Engineer: The target is a bacterial DUF503 domain-containing protein.

Target sequence: MDDVRIYTGTLIADLLYSSARSLKERRGPLRAISQRLRNNDFAVAQVGPADRVQRVFLAVTAVSGREGLLQKRLDEAERIIFAGEFEVADLRRVITSETFHSY

Starting minibinder: MYVERLIAAGLSREQAEEAIKAAKEYVKSFDDGGLDADNEEDFRFILNFFRVKFVRPLGKKFSDLSPEAQENIKEALREFLREYGR

The two are predicted to dock like this:
């Protein structure tokens, strides 16, 4: 009964904004999706190359003590990503788990 | 019919039918009873679902498809939402 189980999940989204002609043009859409994710208590980071005008990689992470709850949380993040202004070229889900003994 | 539009866009009949079945199941996962065809966020939602689940596995990006194929897919998804999502 002293085992602590932790599940961590990350979505990695490959996002395209093909109409942008400058990094400035994608700033609003990128800020909007990132803020919506943060407002829902996800950790969000732009990862990979930062100088692509029409392409951005976004990492979104959550943690839970239960895998089922983690999967539902990642589904919520996926919904936010899919509703945004970017074309989603790919979306990957990576889940890891750890068990910590307490006492 | 939206299945025929997906076939016109380059999917086999089997792929098109699987896509519609998967889209129906995905829409059912929403607590509020589905997606609205006239809501642009809901349309972007289902379009990105399709892009990731049915276009990416072909080794392509949606934006790399011909303009006609892109339009056929978009029209199929709007027709799907009008029938199923409302």
């Amino acid at each position: 009964m002293d085992d602590v189980r932790i599940y961590t999940g990350t979505l990695i989204a490959d996002l395209l904004y093909s109409s942008a002609r400058s990094l400035k043009e994608r700033r609003g859409p990128l800020r909007a999706i990132s803020q919506r994710l943060r407002n829902n208590d996800f950790a969000v980071a732009q990862v990979g190359p930062a100088d692509r005008v029409q392409r951005v990689f976004l990492a979104v992470t959550a943690v839970s003590g239960r895998e089922g709850l983690l999967q539902k949380r990642l589904d919520e993040a996926e919904r936010i990503i899919f509703a945004g202004e970017f074309e989603v070229a790919d979306l990957r889900r990576v889940i890891t788990s750890e068990t910590f003994h307490s006492y | 019919m939206y299945v025929e539009r997906l076939i016109a866009a380059g999917l086999s009949r089997e792929q098109a039918e699987e896509a519609i079945k998967a889209a129906k199941e995905y829409v059912k996962s929403f607590d509020d009873g589905g997606l609205d065809a006239d809501n642009e966020e809901d349309f972007r939602f289902i379009l990105n679902f399709f892009r990731v689940k049915f276009v990416r596995p072909l080794g392509k990006k949606f934006s790399d498809l011909s303009p006609e194929a892109q339009e056929n897919i978009k029209e199929a998804l709007r027709e799907f939402l009008r029938e199923y999502g409302r």

Analyst: Every structure and effect on binding here is a model's prediction, presumably a reasonable guess, but not a measurement.

Engineer: What happens to affinity when R51S is introduced into the binder?

Analyst: Predicted affinity holds steady, so the starting design remains the baseline. The arginine, in the binder's third helix, lies against target E87, while serine only grazes target V88. In this design, the swap seems to cost little.

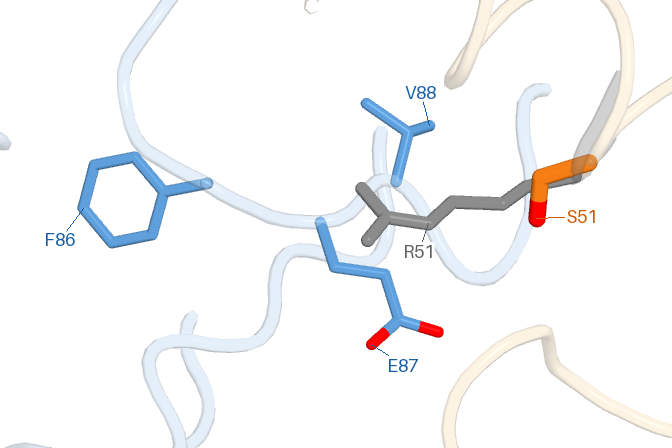
R51S near target F86, E87 and V88, with the old side chain gray, the new one orange and target residues blue. These views use one predicted model apiece and draw its polar contacts as dashes; the discussion ignores those that don't recur across predictions.

Engineer: Is M1S an improvement over the baseline?

Analyst: No, it's predicted to be on par, and it isn't kept. Neither residue makes steady contact with the target from the binder's N-terminus.

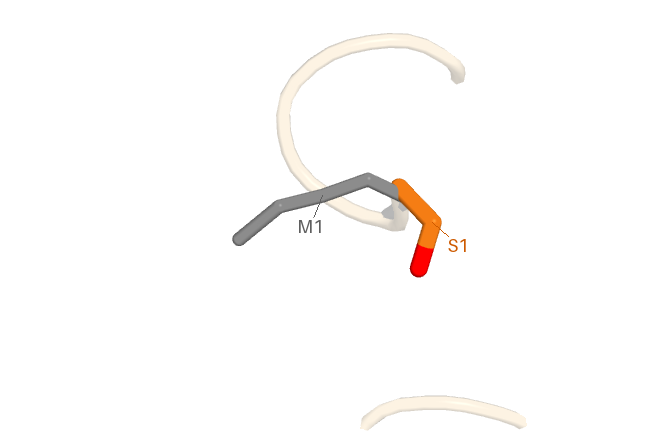
M1S, with no target residue close enough to draw.

Engineer: Does the D31P/K53Y variant lose affinity?

Analyst: No, it gains predicted affinity and becomes the baseline. In the third helix, K53 has no steady partner, whereas tyrosine hydrogen-bonds to target E78 and rests against it and target F82. Binder F62 also settles against target E87. Loop position 31 makes no steady contact either way. Tyrosine's ring and hydroxyl plausibly suit an aromatic beside an acid, but the trial can't divide the credit.

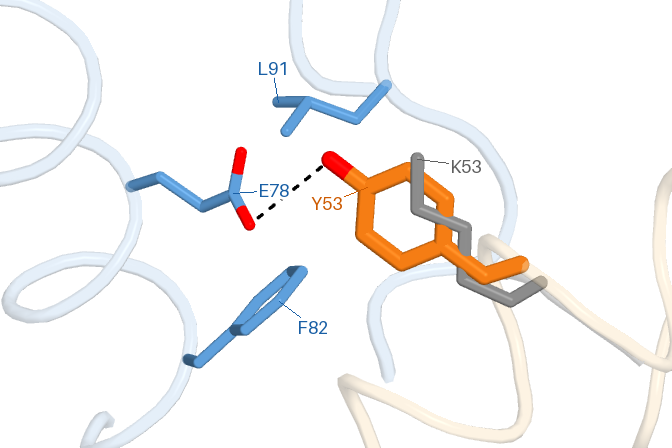
K53Y with target E78, F82 and L91.

Engineer: What does E41D/F62M do to affinity?

Analyst: Predicted affinity falls, so the baseline stands. Binder E41, in the third helix, forms a salt bridge with target R36 and touches target A83; the shorter aspartate does neither. Methionine loses the contact that loop residue F62 makes with target E87. Binder R44 also leaves target G84, and binder S63 loses a hydrogen bond to E87. Either mutation could be responsible.

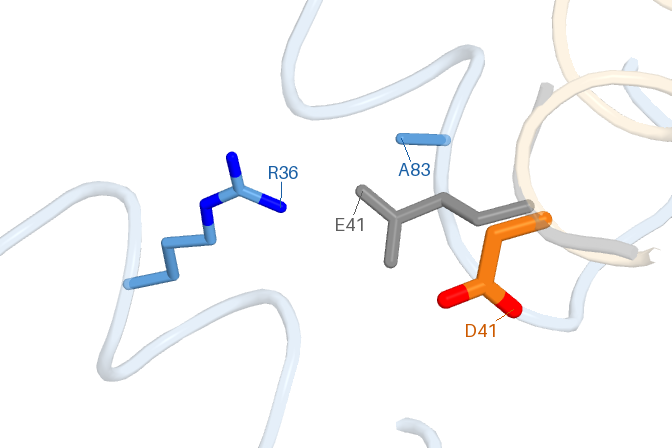
E41D with target R36 and A83.

Engineer: Does K61V improve on the baseline?

Analyst: Yes, it's a predicted improvement, and it's carried forward. This loop lysine touches target A89 but sits near the positive target R55. Valine only brushes target L16, E87 and A89, so the gain probably comes from relieving charge repulsion.

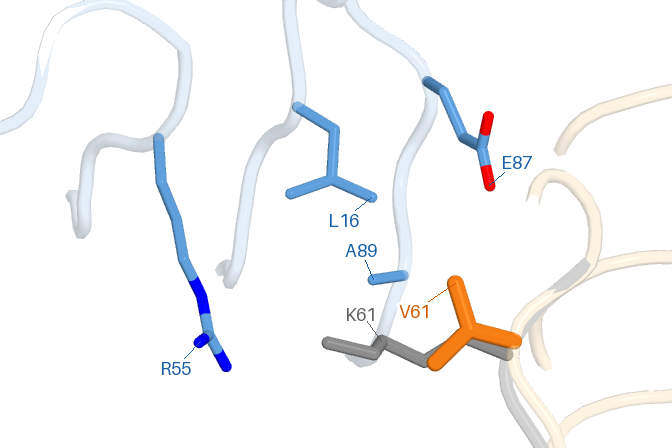
K61V with target L16, R55, E87 and A89.

Engineer: Is affinity lost with R51F/V52F?

Analyst: Yes, the predicted loss is large, and the pair is dropped. In the baseline, R51 meets target E87, and V52 nestles among target F82, V88 and L91. The variant can't be placed reliably, so crowding by the new rings is only a guess.

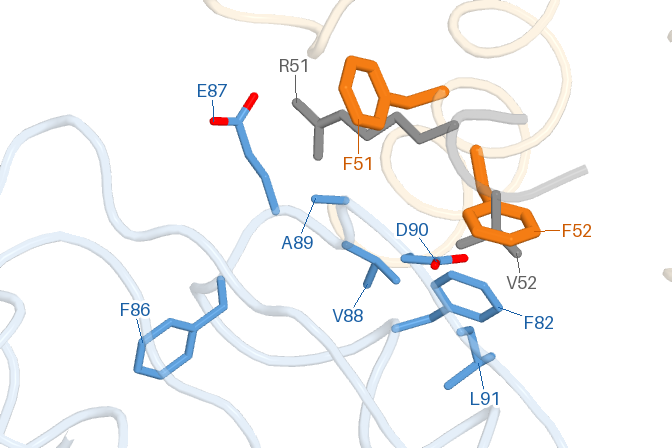
R51F/V52F with target F82 and F86 through L91.

Engineer: How does affinity respond to R51W?

Analyst: It's predicted to fall sharply, and arginine stays. Again, no dependable binding arrangement emerges. A bulky, neutral ring may be a poor substitute for a flexible, positive side chain beside target E87.

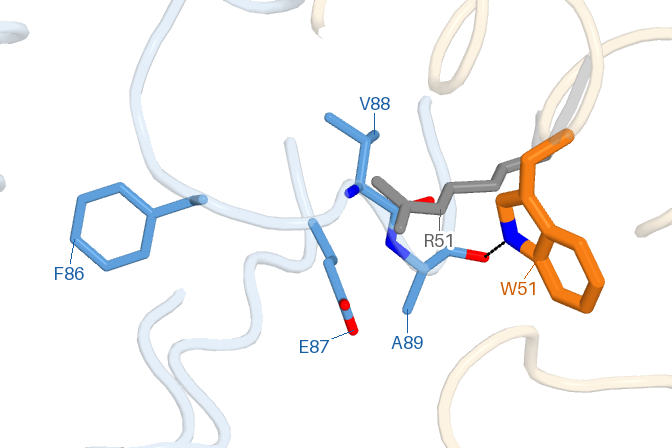
R51W with target F86, E87, V88 and A89.

Engineer: Is E41D/Y53D an improvement?

Analyst: No, it's a big step backward in the predictions, and it's discarded. The variant's position on the target is uncertain. The mutations replace the binder's partner for target R36 and its ring against target F82. D53 might also repel target E78, though neither mutation is isolated.

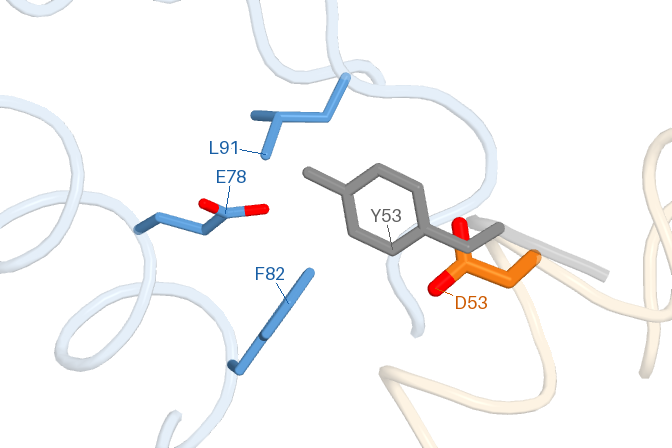
Y53D with target E78, F82 and L91.

Engineer: Does R51K lose affinity?

Analyst: Yes, predicted affinity drops steeply, so the baseline stays. Lysine keeps the charge and still touches target E87, although binder F62 loses its side-chain contact there. That hardly explains so large a drop, but charge alone appears insufficient.

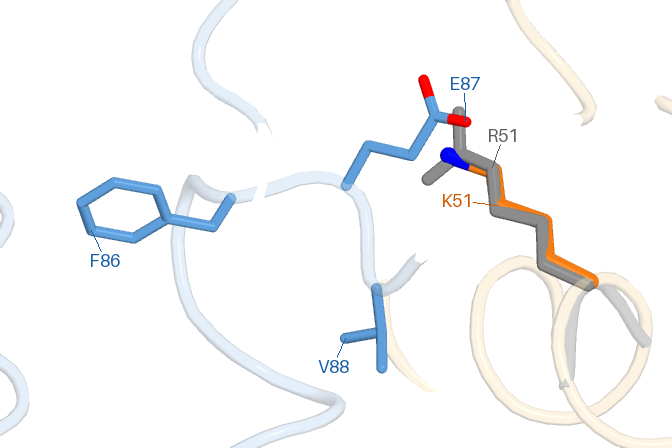
R51K with target F86, E87 and V88.

Engineer: What happens with R51S on the current baseline?

Analyst: This time predicted affinity falls, and R51 is retained. Serine hydrogen-bonds to the backbone of target V88 but gives up the contact with target E87. Since the same mutation was neutral in the starting design, arginine's value seems to depend on the rest of the binder.

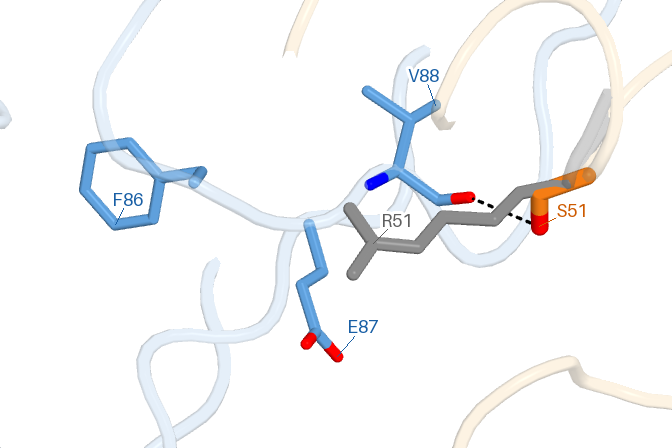
R51S on the updated baseline, with target F86, E87 and V88.

Engineer: Does F49M/Y53F beat the baseline?

Analyst: No, it's a predicted step backward and isn't adopted. Both third-helix positions still touch target F82, but F53 has no hydroxyl and loses target E78. Binder Y26 picks up a hydrogen bond to E78, binder R44 touches target E85, and binder F45 forms a backbone hydrogen bond with F82. These gains apparently don't offset losing the hydroxyl, the ring at 49, or both.

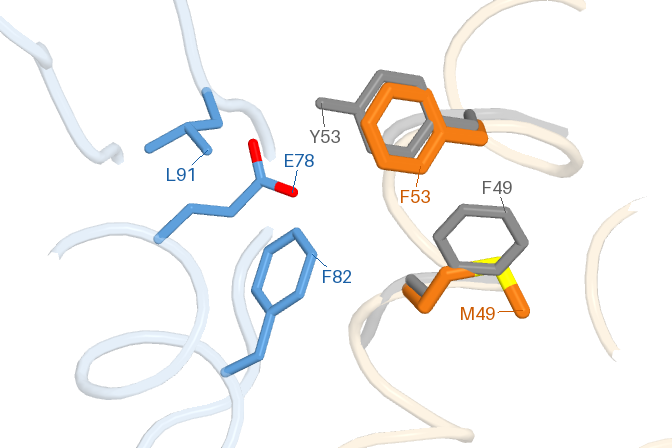
F49M/Y53F with target E78, F82 and L91.

Engineer: Does F45I cost any affinity?

Analyst: No, it gains predicted affinity, giving a new baseline. In the third helix, phenylalanine touches target R79, F82 and A83, and isoleucine keeps only F82 and A83. Meanwhile, binder F62 gains a backbone hydrogen bond to target E87. The smaller hydrophobic side chain may let the binder seat better.

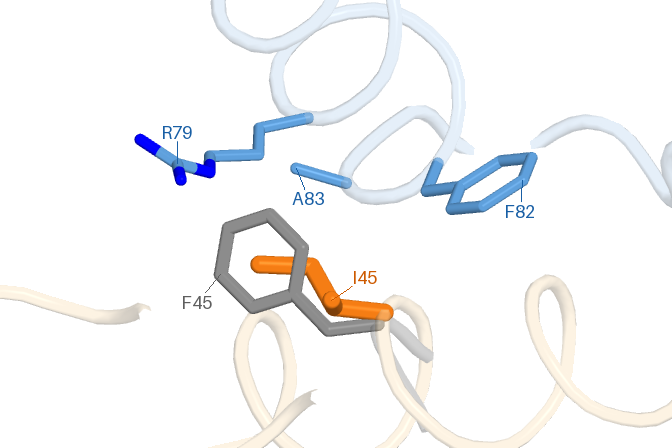
F45I with target R79, F82 and A83.

Engineer: What happens when N48E/R56D is introduced?

Analyst: Predicted affinity plunges, and the baseline holds. In the third helix, N48 hydrogen-bonds to the backbone of target F82, F86 and V88, while R56 forms a salt bridge with target D90, despite nearby target R92. The variant has no trustworthy placement, but acids would plausibly clash with backbone carbonyls and D90.

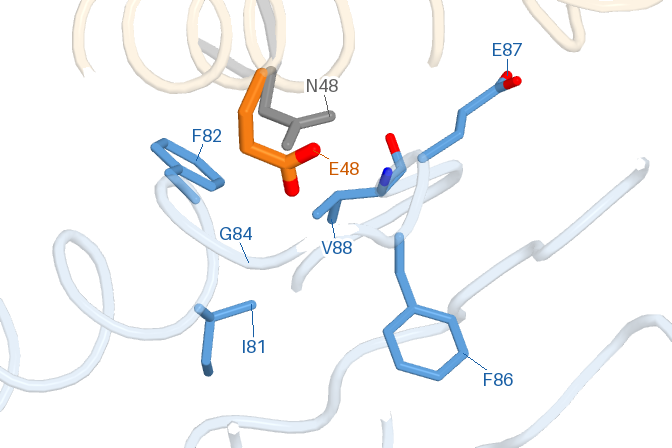
N48E laid onto the earlier design's pose, with target I81, F82, G84, F86, E87 and V88.

Engineer: Is F62K an improvement?

Analyst: No, the predictions make it a step backward, so F62 stays. Lysine forms a salt bridge with target E87, and so does binder R51. However, binder positions 62 and 63 lose their backbone hydrogen bonds to E87, and S63 loses its other bond there too. The loop's hydrogen bonding seems worth more than the added charge pairing.

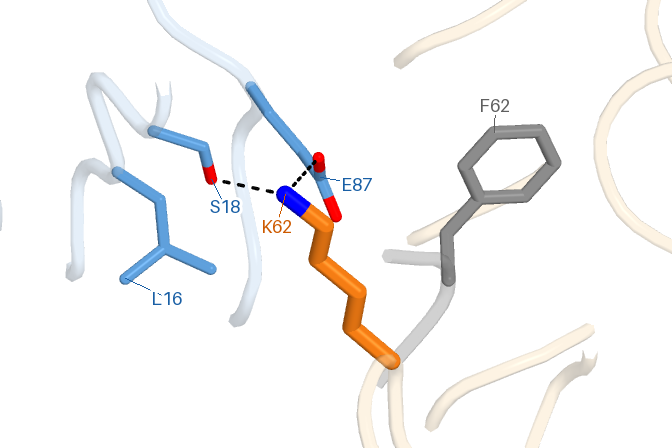
F62K with target L16, S18 and E87.

Engineer: Does V52I lose affinity?

Analyst: No, predicted affinity is preserved, though the baseline doesn't change. Like valine, isoleucine touches target F82, V88, D90 and L91, so there appears to be room for it. Binder V61 gains contact with target A89, while binder Y26 leaves F82, and binder S29 and F62 lose backbone hydrogen bonds to target R79 and E87, respectively.

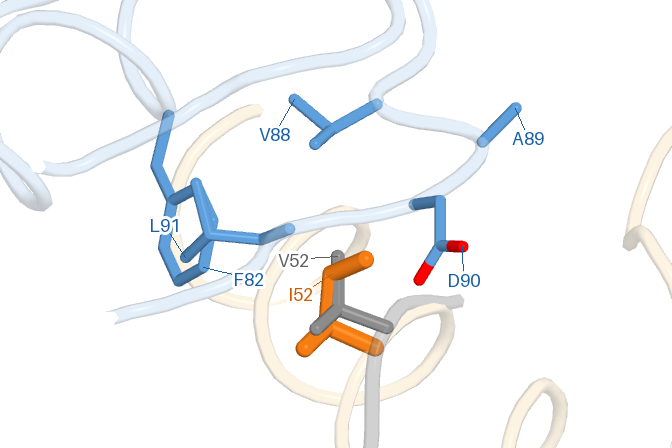
V52I with target F82, V88, A89, D90 and L91.

Engineer: What does F49I do to affinity?

Analyst: Predicted affinity falls a long way, and F49 is kept. Both side chains touch target F82, so the contacts don't explain it. The flat ring may fit F82 better or support the binder's own fold.

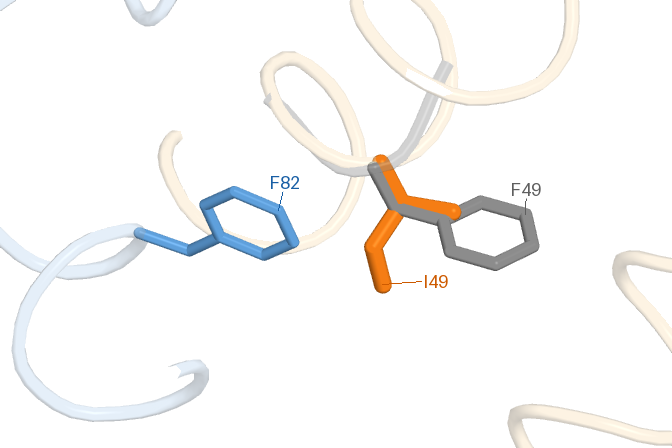
F49I with target F82.

Engineer: Does P31D/A37F improve on the baseline?

Analyst: No, it's predicted to be a step backward and is set aside. P31 only skims target R79, and neither new loop residue contacts the target steadily. Binder R56 gains contact with target A89, but binder S29 loses its bond to R79, binder V52 leaves target D90, and binder F62's ring leaves target E87. The effect is probably indirect and could come from either mutation.

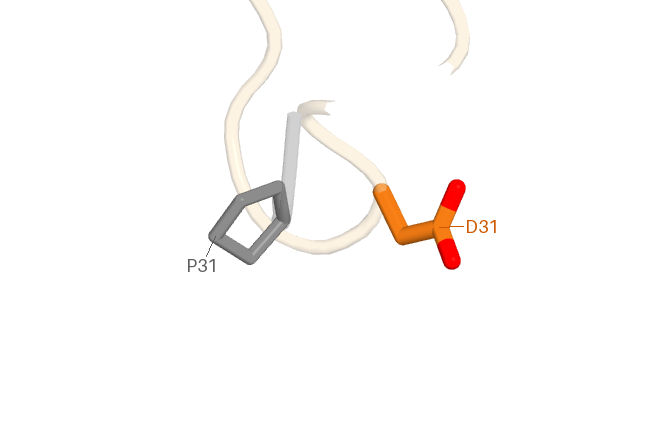
P31D, with the old binder laid onto the new pose and no target residue close enough to draw.

Engineer: Does N48E alone lose affinity?

Analyst: Yes, a great deal in the predictions, so N48 stays. Glutamate touches target F82, E87 and V88, but keeps only the backbone hydrogen bond to V88, losing those to F82 and target F86. Binder Y26, S29 and V52 also lose contacts, although binder R56 gains a bond to target A89's backbone. Asparagine's amide both donates and accepts hydrogen bonds, whereas a carboxylate only accepts, which likely explains the mismatch.

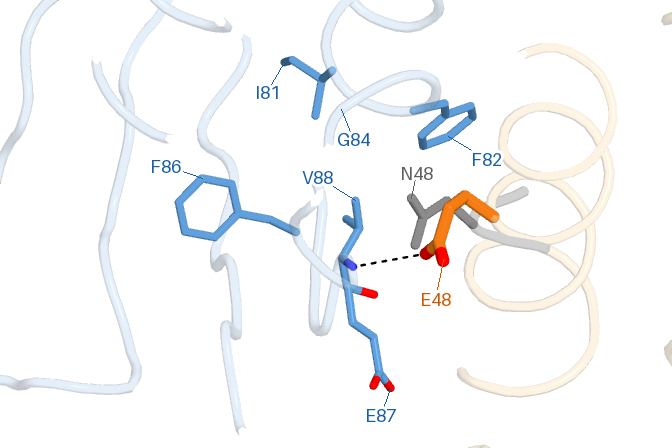
N48E with target I81, F82, G84, F86, E87 and V88.

Engineer: Which design comes out best overall?

Analyst: The one carrying D31P/F45I/K53Y/K61V. It's predicted to bind far better than the start, with a confidently modelled interface.

Its sequence is: MYVERLIAAGLSREQAEEAIKAAKEYVKSFPDGGLDADNEEDFRIILNFFRVYFVRPLGKVFSDLSPEAQENIKEALREFLREYGR

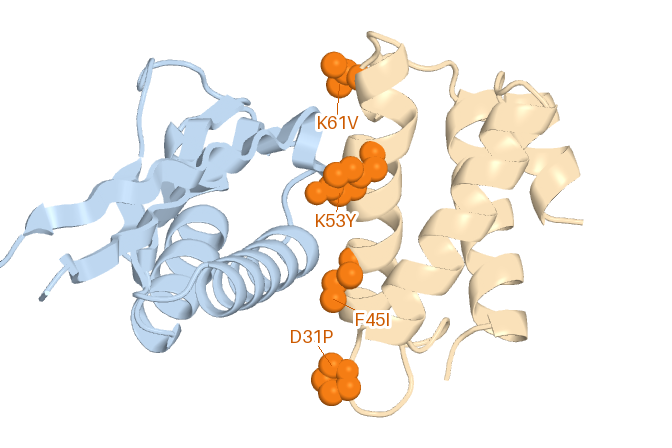
The final complex, with the target pale blue, the binder pale orange and side chains that differ from the start as orange spheres.

Engineer: So what does this target want from a binder?

Analyst: The predictions favor a helix that surrounds target F82 with hydrophobic side chains and hydrogen-bonds to the neighboring backbone. On the binder, that means isoleucine at 45, phenylalanine at 49, valine or isoleucine at 52, and asparagine at 48. Tyrosine at 53 reaches both F82 and target E78, and R44 bonds to the backbone of target A83 and G84.

Around that core, the favored design pairs binder E41 with target R36 and binder R56 with target D90, though those positions were only changed alongside others. Target E87 is best met by binder R51 and the hydrogen-bonding F62 and S63 loop, with a neutral valine at 61.

The predictions disfavor glutamate at 48, isoleucine at 49, lysine or tryptophan at 51, and lysine at 61 near target R55. They also warn against trading the loop's hydrogen bonds for salt bridges.